# Designing a minibinder for a Roseivirga lipocalin-like protein

The target is a lipocalin-like domain-containing protein from Roseivirga.

Target sequence: MKLTKLLFFGLALCAMSSCSKTNNAEFIIGEWYNESMIVTIDHGKPEETAFKVPIGSWEEILGIKPILTTYTIDGNYTSIYTDLSGEVSMETFGTWEVKGDSIYLTENDITTAYKFVWMDGKAEFTGFLDWDEDGLPDDLYSGIQIKK

Starting binder sequence: MSLEELVAASFPSPRAARRFRLLVRLRAALRTGDDSDPEVAAKRRRYPGAYYFAEGLFRYYVREYLRRKRAQ

Backbone model:
């Protein structure tokens, strides 16, 4: 008689998958810090190179602690940069907005878009950057961040 | 010729060399707190967190240059 219970269970799983897309802003809210990143410099060009910061190597390679980024429900974020001695060396501030699978970060009237993909307790943020400001966003960033 | 000049000259294109020279200036600005250079200030405004990658990227390029020189 109650195959309806099994169908209801299946519908709940589908709803959870759909909800992850519509609830992305709720998952962003909180504290995040870097785990790893890859920057593909001059992506798609003959001079393309990759700069890699594998898991466990952030402090050794970059000479700073993982950046602590806090997203708040009011649409603001802060990023705290801490040197290896434990002193805060820089703080930055901006606004954020999630639209679908993308987060838009605005700081100093400049907006940068990152696509994100959820993982268990983590997210991958991917975006194209115009590092040398030649009008071509030639550098592909991919970073893994851990939600506290 | 300084190590920084040797590394810059080793890039296969003028664009890559200019990127490295800007990285050296970003690294210097981070160490001193002096970002009066307009190009450094523009980079800080567009990618404010990227200042902190300047040291890591600099070390990466120096290591790769030295590795290539040993292989020759």
């Amino acid at each position: 008689m109650k195959l309806t219970k099994l169908l209801f269970f299946g519908l709940a799983l589908c709803a959870m998958s759909s909800c992850s897309k519509t609830n992305n802003a709720e998952f962003i809210i909180g504290e995040w810090y870097n785990e790893s990143m890859i920057v593909t410099i001059d992506h798609g060009k003959p001079e393309e190179t990759a700069f890699k910061v594998p898991i466990g190597s952030w402090e050794e390679i970059l000479g700073i602690k993982p950046i602590l980024t806090t997203y708040t429900i009011d649409g603001n974020y802060t990023s705290i940069y801490t040197d290896l001695s434990g002193e805060v060396s820089m703080e930055t501030f901006g606004t954020w907005e999630v639209k679908g699978d993308s987060i838009y970060l605005t700081e100093n009237d400049i907006t940068t878009a990152y696509k994100f993909v959820w993982m268990d307790g983590k997210a991958e943020f991917t975006g194209f950057l115009d590092w040398d400001e030649d009008g071509l966003p030639d550098d592909l960033y991919s970073g893994i961040q851990i939600k506290k | 010729m300084s190590l920084e000049e040797l590394v810059a000259a080793s890039f296969p294109s003028p664009r890559a060399a200019r990127r490295f020279r800007l990285l050296v200036r970003l690294r210097a600005a981070l160490r001193t707190g002096d970002d009066s250079d307009p190009e450094v200030a523009a980079k800080r405004r567009r990618y404010p967190g990227a200042y902190y990658f300047a040291e890591g990227l600099f070390r990466y390029y120096v290591r790769e240059y030295l590795r290539r020189k040993r292989a020759q």

All structures and binding outcomes here are computed predictions, with no experiment behind them.

## The binder's fourth helix and the loop before it

Is the starting binder improved by Y47H?

Result: It appears not; predicted binding worsens. The binder's Y47, in the loop before helix 4, packs against the target's D130 and W131 and hydrogen-bonds to the D130 backbone. Histidine is shorter and may not reach the same partners, but this design cannot be placed reliably. The starting binder remains the parent sequence, on which the next change is made.

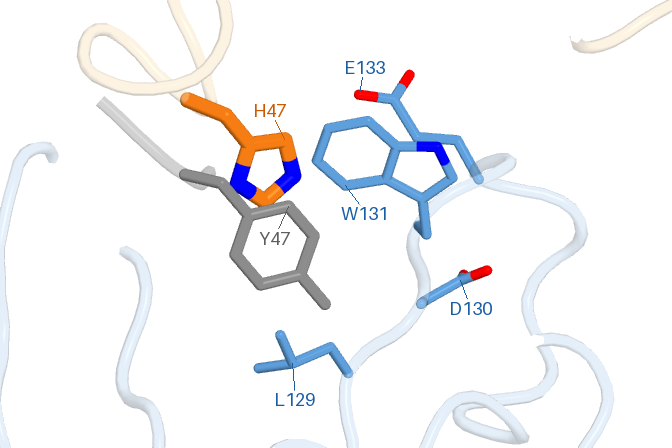
Y47H near the target's D130, W131 and E133, with the old side chain gray, the new one orange and target residues blue. In every panel, a dashed line is a polar contact in that particular model; a bond that most other predictions lack is treated as absent in the text.

Does L57I give a binder at least as good as the parent sequence?

Result: Yes, it is predicted to roughly match it. The binder's L57, on helix 4, rests against the target's F51. Isoleucine has the same size and hydrophobic character, which may preserve that contact, although its pose is uncertain. With no gain, leucine stays.

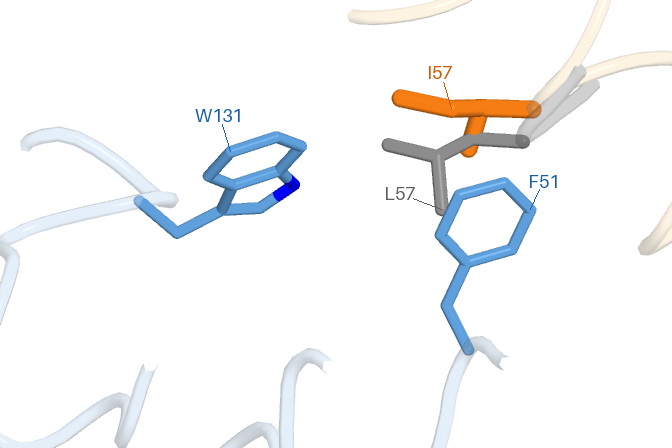
L57I beside the target's F51 and W131.

Is P48N/Y52N/R59W a favourable change for binding the target?

Result: No, it is predicted to be unfavourable. On helix 4, P48 packs against the target's E107, while R59 only grazes its E60 and G63. The binder's Y52 lies against the target's I64, Y81, S89 and M90 and hydrogen-bonds to S89. Losing that ring could be costly, but with combined changes and no dependable pose, the cause stays open.

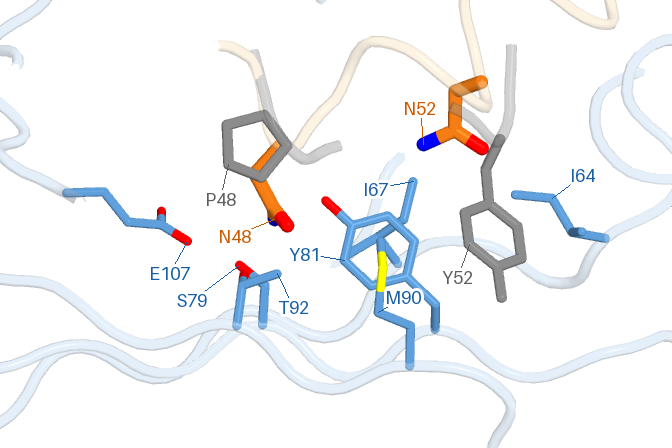
Y52N and P48N laid onto the parent's pose, near the target's I64, Y81, M90 and E107.

Is L57V predicted to strengthen or weaken binding?

Result: It is predicted to weaken it. Valine is branched like isoleucine but a carbon shorter. No trustworthy pose emerges, so we can only infer that it falls short of the target's F51, which leucine reaches.

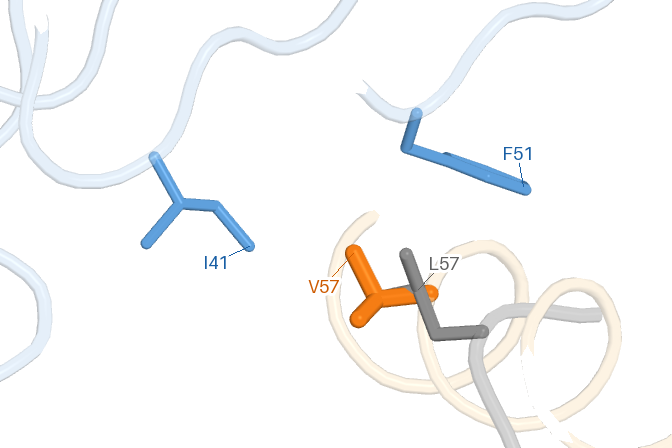
L57V beside the target's I41 and F51.

Is binding lower or higher after L57A?

Result: Lower, by prediction. Alanine leaves only a methyl group to face the target's F51. The placement is again unresolved, but alanine and valine together suggest that this position needs enough hydrocarbon to cover the target's ring.

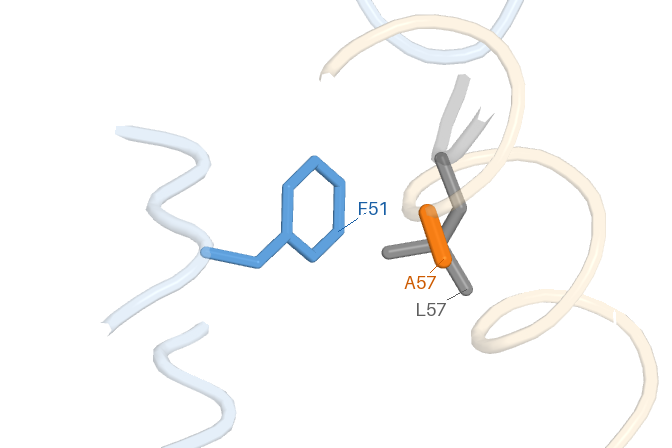
L57A opposite the target's F51.

Does A42L/E55L/G56I compromise binding relative to the parent sequence?

Result: Yes, in the model it does. The binder's A42, on helix 3, brushes the target's E133. On helix 4, E55 has no lasting partner, and G56 just skims the target's I61 and L62. Isoleucine might crowd a gap that glycine fits, but the design has no reliable pose and no single change can be blamed.

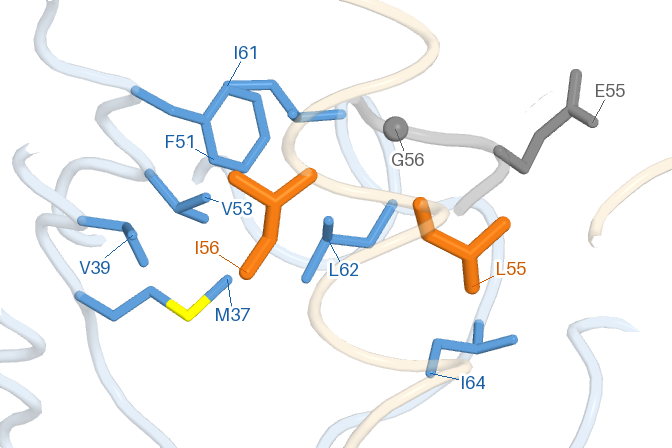
G56I and E55L laid onto the parent's pose, near the target's F51, I61, L62 and I64.

Is the binder improved by Y52R?

Result: It appears not; computed binding worsens. Tyrosine presents a flat ring to the target's I64, Y81 and M90 and a hydroxyl to S89. Arginine can also donate hydrogen bonds, but a long, charged chain probably suits this largely hydrophobic site poorly. Where it would settle is unclear.

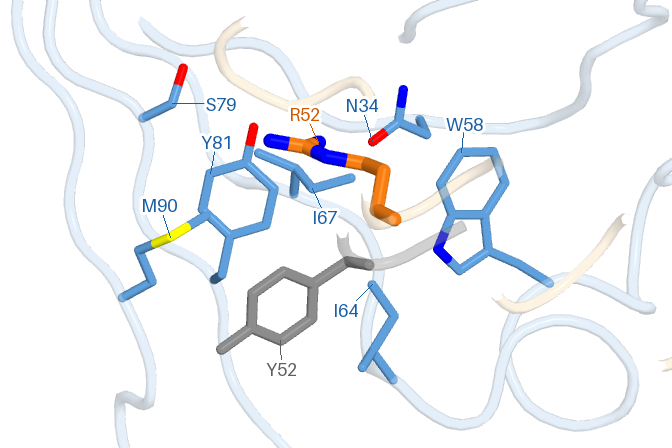
Y52R laid onto the parent's pose, among the target's I64, I67, Y81 and M90.

Does Y52F at least match the parent sequence?

Result: No, it is predicted to fall short. Phenylalanine keeps the ring and removes only the hydroxyl, so its side chain cannot hydrogen-bond to the target's S89. Although the pose is uncertain, this suggests that the site wants a polar group as well as a ring.

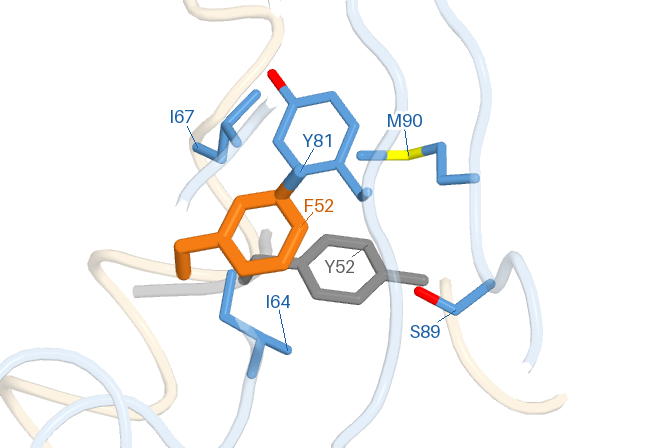
Y52F among the target's I64, Y81, S89 and M90.

Would P12N/Y47H/Y60F be favourable for binding?

Result: Yes, the prediction is favourable, and this design becomes the parent sequence. In a binder loop, P12 grazes the target's E47, whereas N12 finds no steady partner. H47 trades tyrosine's contacts with the target's D130 and W131 for packing on I110 and E133 and a hydrogen bond to E133. On helix 4, Y60 meets only the target's F51, while F60 also covers T49 and A50, perhaps because a less polar ring lies more easily along that strand.

Elsewhere, the binder's P48 gains the target's T92, and R19 loses the target's I41. Y47H is predicted to hurt alone, so its effect may depend on its companions, and no one change earns the credit.

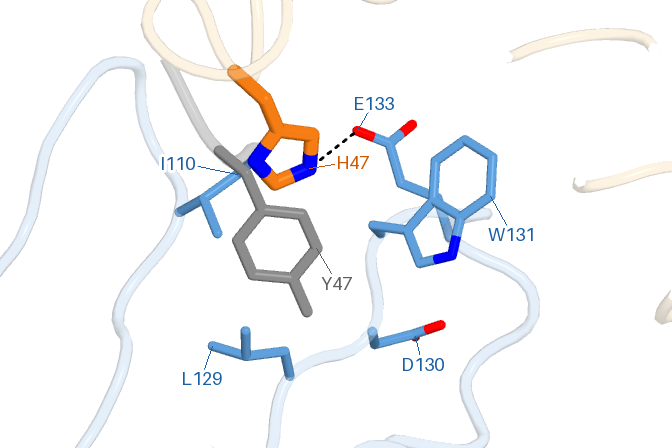
Y47H near the target's I110, D130, W131 and E133.

## Around the target's W131 and F51

Is R18H/R19E/L57E expected to strengthen or weaken binding?

Result: It is expected to weaken it. On helix 2, R18 lightly touches the target's D134, while R19 forms a salt bridge with its D42 and packs on D132. R19E puts a negative charge among those aspartates, and L57E puts another against the target's hydrophobic F51. Either could do harm, but without a dependable pose or separate changes, their shares are unknown.

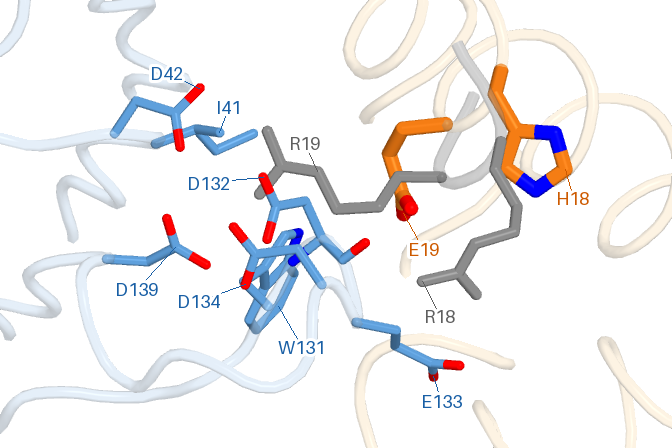
R19E and R18H near the target's D42, D132, D134 and D139.

Is binding lower or higher after L57F?

Result: Lower, in the prediction. Phenylalanine keeps leucine's contact with the target's F51 and also reaches V39 and W131. The binder's L23 and A50 gain packing on W131, while its R46 stops packing on the target's E133. These contacts do not readily explain the decline. Taken together, the changes at 57 suggest a preference for a leucine-sized side chain.

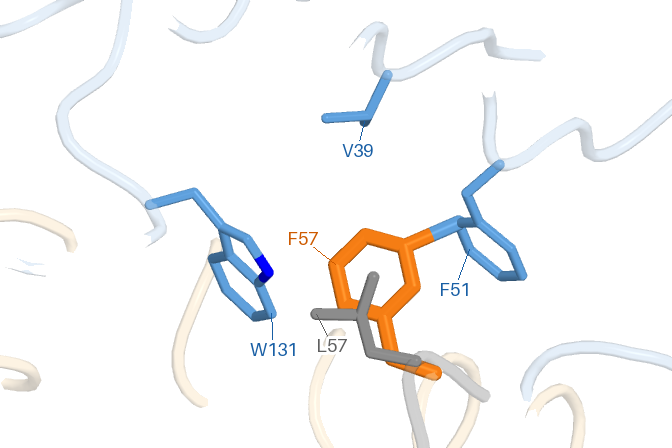
L57F among the target's V39, F51 and W131.

Does K43R compromise binding?

Result: No, it is predicted to roughly match the parent sequence. The binder's K43, on helix 3, hydrogen-bonds to the backbone of the target's W131. Arginine keeps that bond and the positive charge, adding packing on the target's D132 and E133. The added contact brings no clear benefit, so the change is not kept.

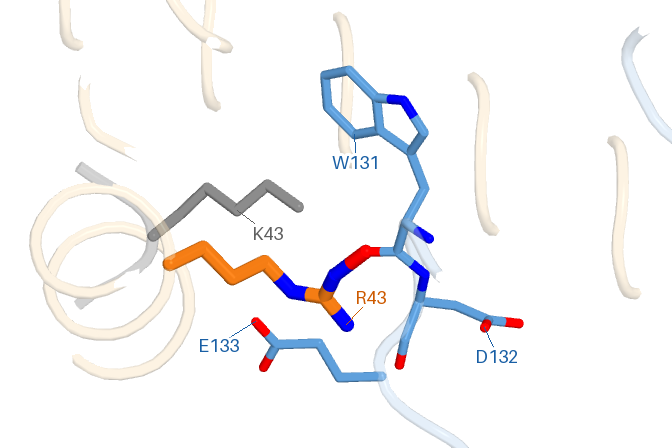
K43R beside the target's W131, D132 and E133.

Is the binder improved by K43L/F60Y/Y61F?

Result: It appears not; modelled binding worsens. Leucine cannot make lysine's hydrogen bond to the target's W131. F60Y restores a hydroxyl to the ring lying on the target's T49, A50 and F51, and Y61F removes one from a helix 4 residue that only skims the target's I41. The design cannot be placed with confidence, and this result alone cannot separate the changes.

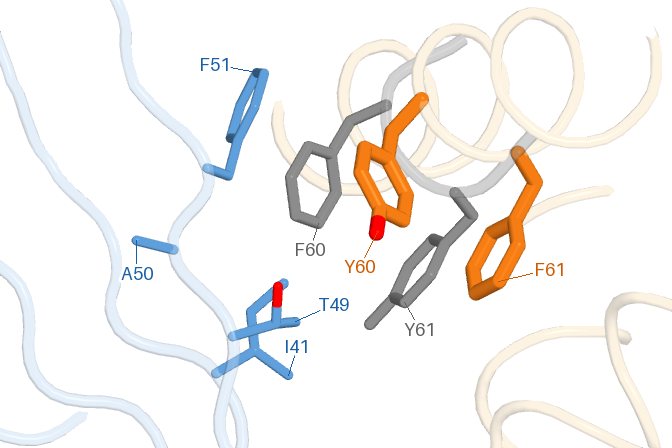
F60Y and Y61F laid onto the parent's pose, near the target's I41, T49, A50 and F51.

Does K43L alone at least match the parent sequence?

Result: Yes, it is predicted to surpass it by far, and becomes the new parent sequence. Leucine gives up the hydrogen bond to the target's W131 and packs on D132 and E133. The binder's L22 also gains the target's D132, and H47 gains W131.

Arginine reaches the same acidic residues without benefit, so the advantage may come from a compact, uncharged side chain letting its neighbours settle against this target loop. The previous design's loss now points to F60Y, Y61F or both, at least in combination with L43.

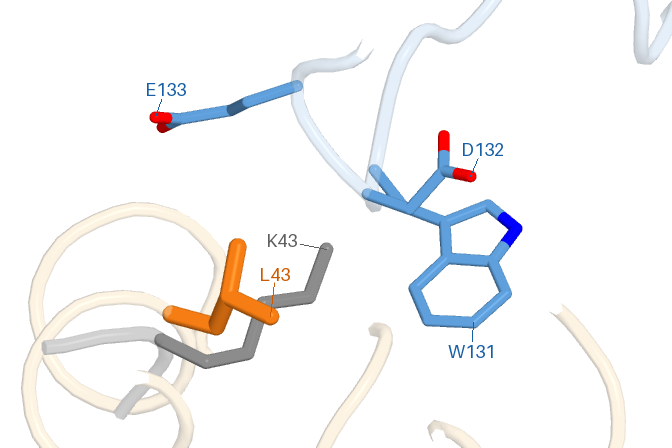
K43L beside the target's W131, D132 and E133.

## The target's aspartate cluster and the site beside Y81

Is R15E a favourable change?

Result: No, it is predicted to be strongly unfavourable. The binder's R15, on helix 2, forms salt bridges with the target's D42, D134 and D138 and packs on L136, despite the like charge of the target's K45 nearby. Glutamate probably turns that attraction into repulsion, which K45 cannot offset. No reliable pose is found.

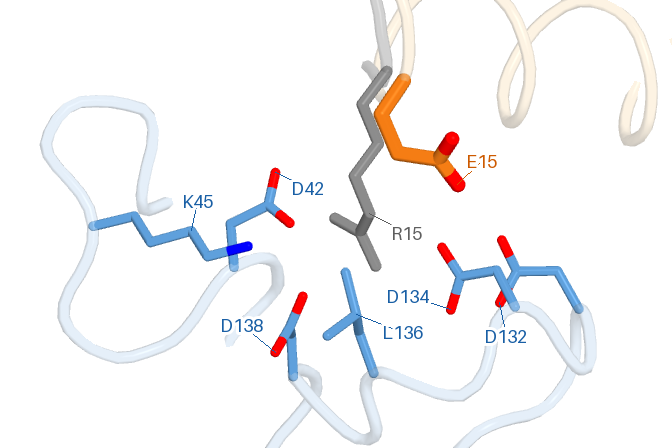
R15E laid onto the parent's pose, near the target's D42, K45, D134 and D138.

Is Y52H predicted to strengthen or weaken binding?

Result: It is predicted to strengthen it, and this design becomes the parent sequence. Like tyrosine, histidine packs on the target's I64, Y81 and M90 and hydrogen-bonds to S89. It offers both a ring and a polar group, a pairing that asparagine, arginine and phenylalanine lack. Its smaller size may let neighbours approach, since the binder's R44 and Y51 now reach the target's M90, although R46 loses its packing on the target's E133.

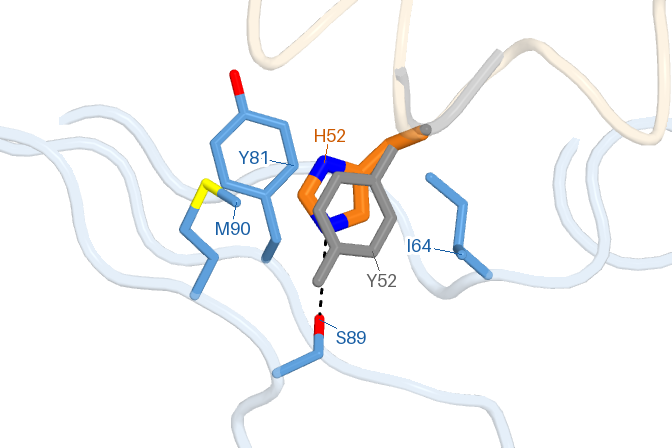
Y52H among the target's I64, Y81, S89 and M90.

Is binding lower or higher after R15S?

Result: Far lower, by prediction. Serine only grazes the target's D132 and D134, giving up arginine's salt bridges and its packing and backbone hydrogen bond at the target's L136. The binder's R18 also loses its salt bridge to the target's D134, L22 its packing on W131, and R45 its backbone bond to N108. New contacts from H47 to the target's D130 and from P48 to E107 do not compensate. Since serine is neutral, losing arginine seems costly even without added repulsion, and R15 stays.

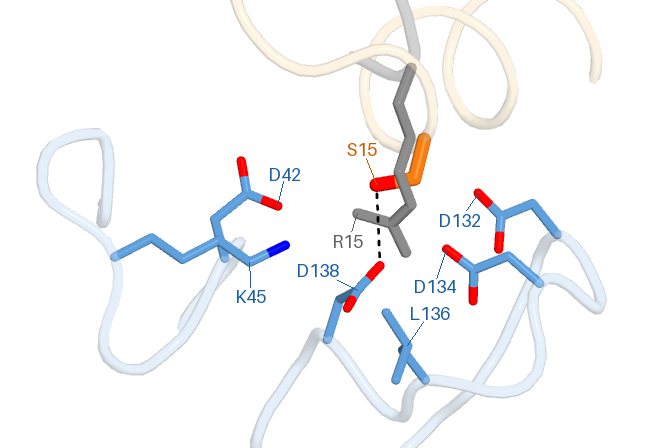
R15S near the target's D42, D132, D134 and D138.

## The whole interface

The best design carries P12N/K43L/Y47H/Y52H/Y60F. It has a confidently modelled interface and is predicted to bind far better than the starting binder.

Final binder sequence: MSLEELVAASFNSPRAARRFRLLVRLRAALRTGDDSDPEVAALRRRHPGAYHFAEGLFRFYVREYLRRKRAQ

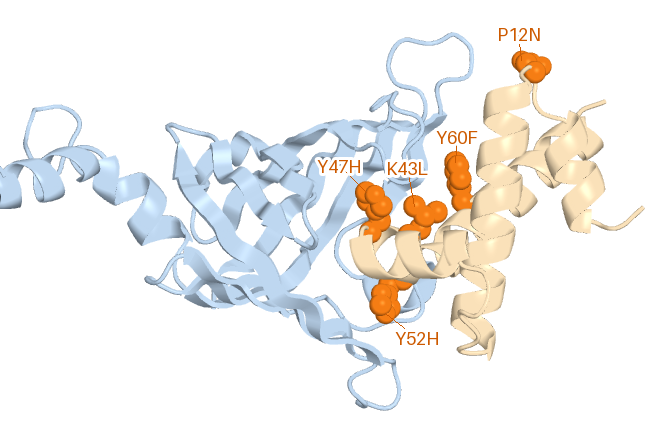
The final complex, with the target pale blue, the binder pale orange and the side chains that differ from the start as orange spheres.

The predictions favour positive charge on helix 2, above all arginine at 15, facing the target's D42, D134 and D138. The binder's R18 and R19 add salt bridges in the same acidic region. Around the target's W131 to E133, the models favour leucine at 43 over lysine or arginine, supported by L22, L26 and H47, though histidine at 47 succeeds only alongside other changes.

On helix 4, they favour a ring that can hydrogen-bond at 52, with histidine the best tried, and a leucine-sized hydrophobic residue at 57 against the target's F51. The binder's F60 lies along the same strand, and its F53 packs among the target's M37, W58, L62, I64 and I67, though neither is tested alone.

The predictions argue against glutamate or serine at 15, arginine or phenylalanine at 52, and side chains smaller or bulkier than leucine at 57, even when the added bulk touches more of the target.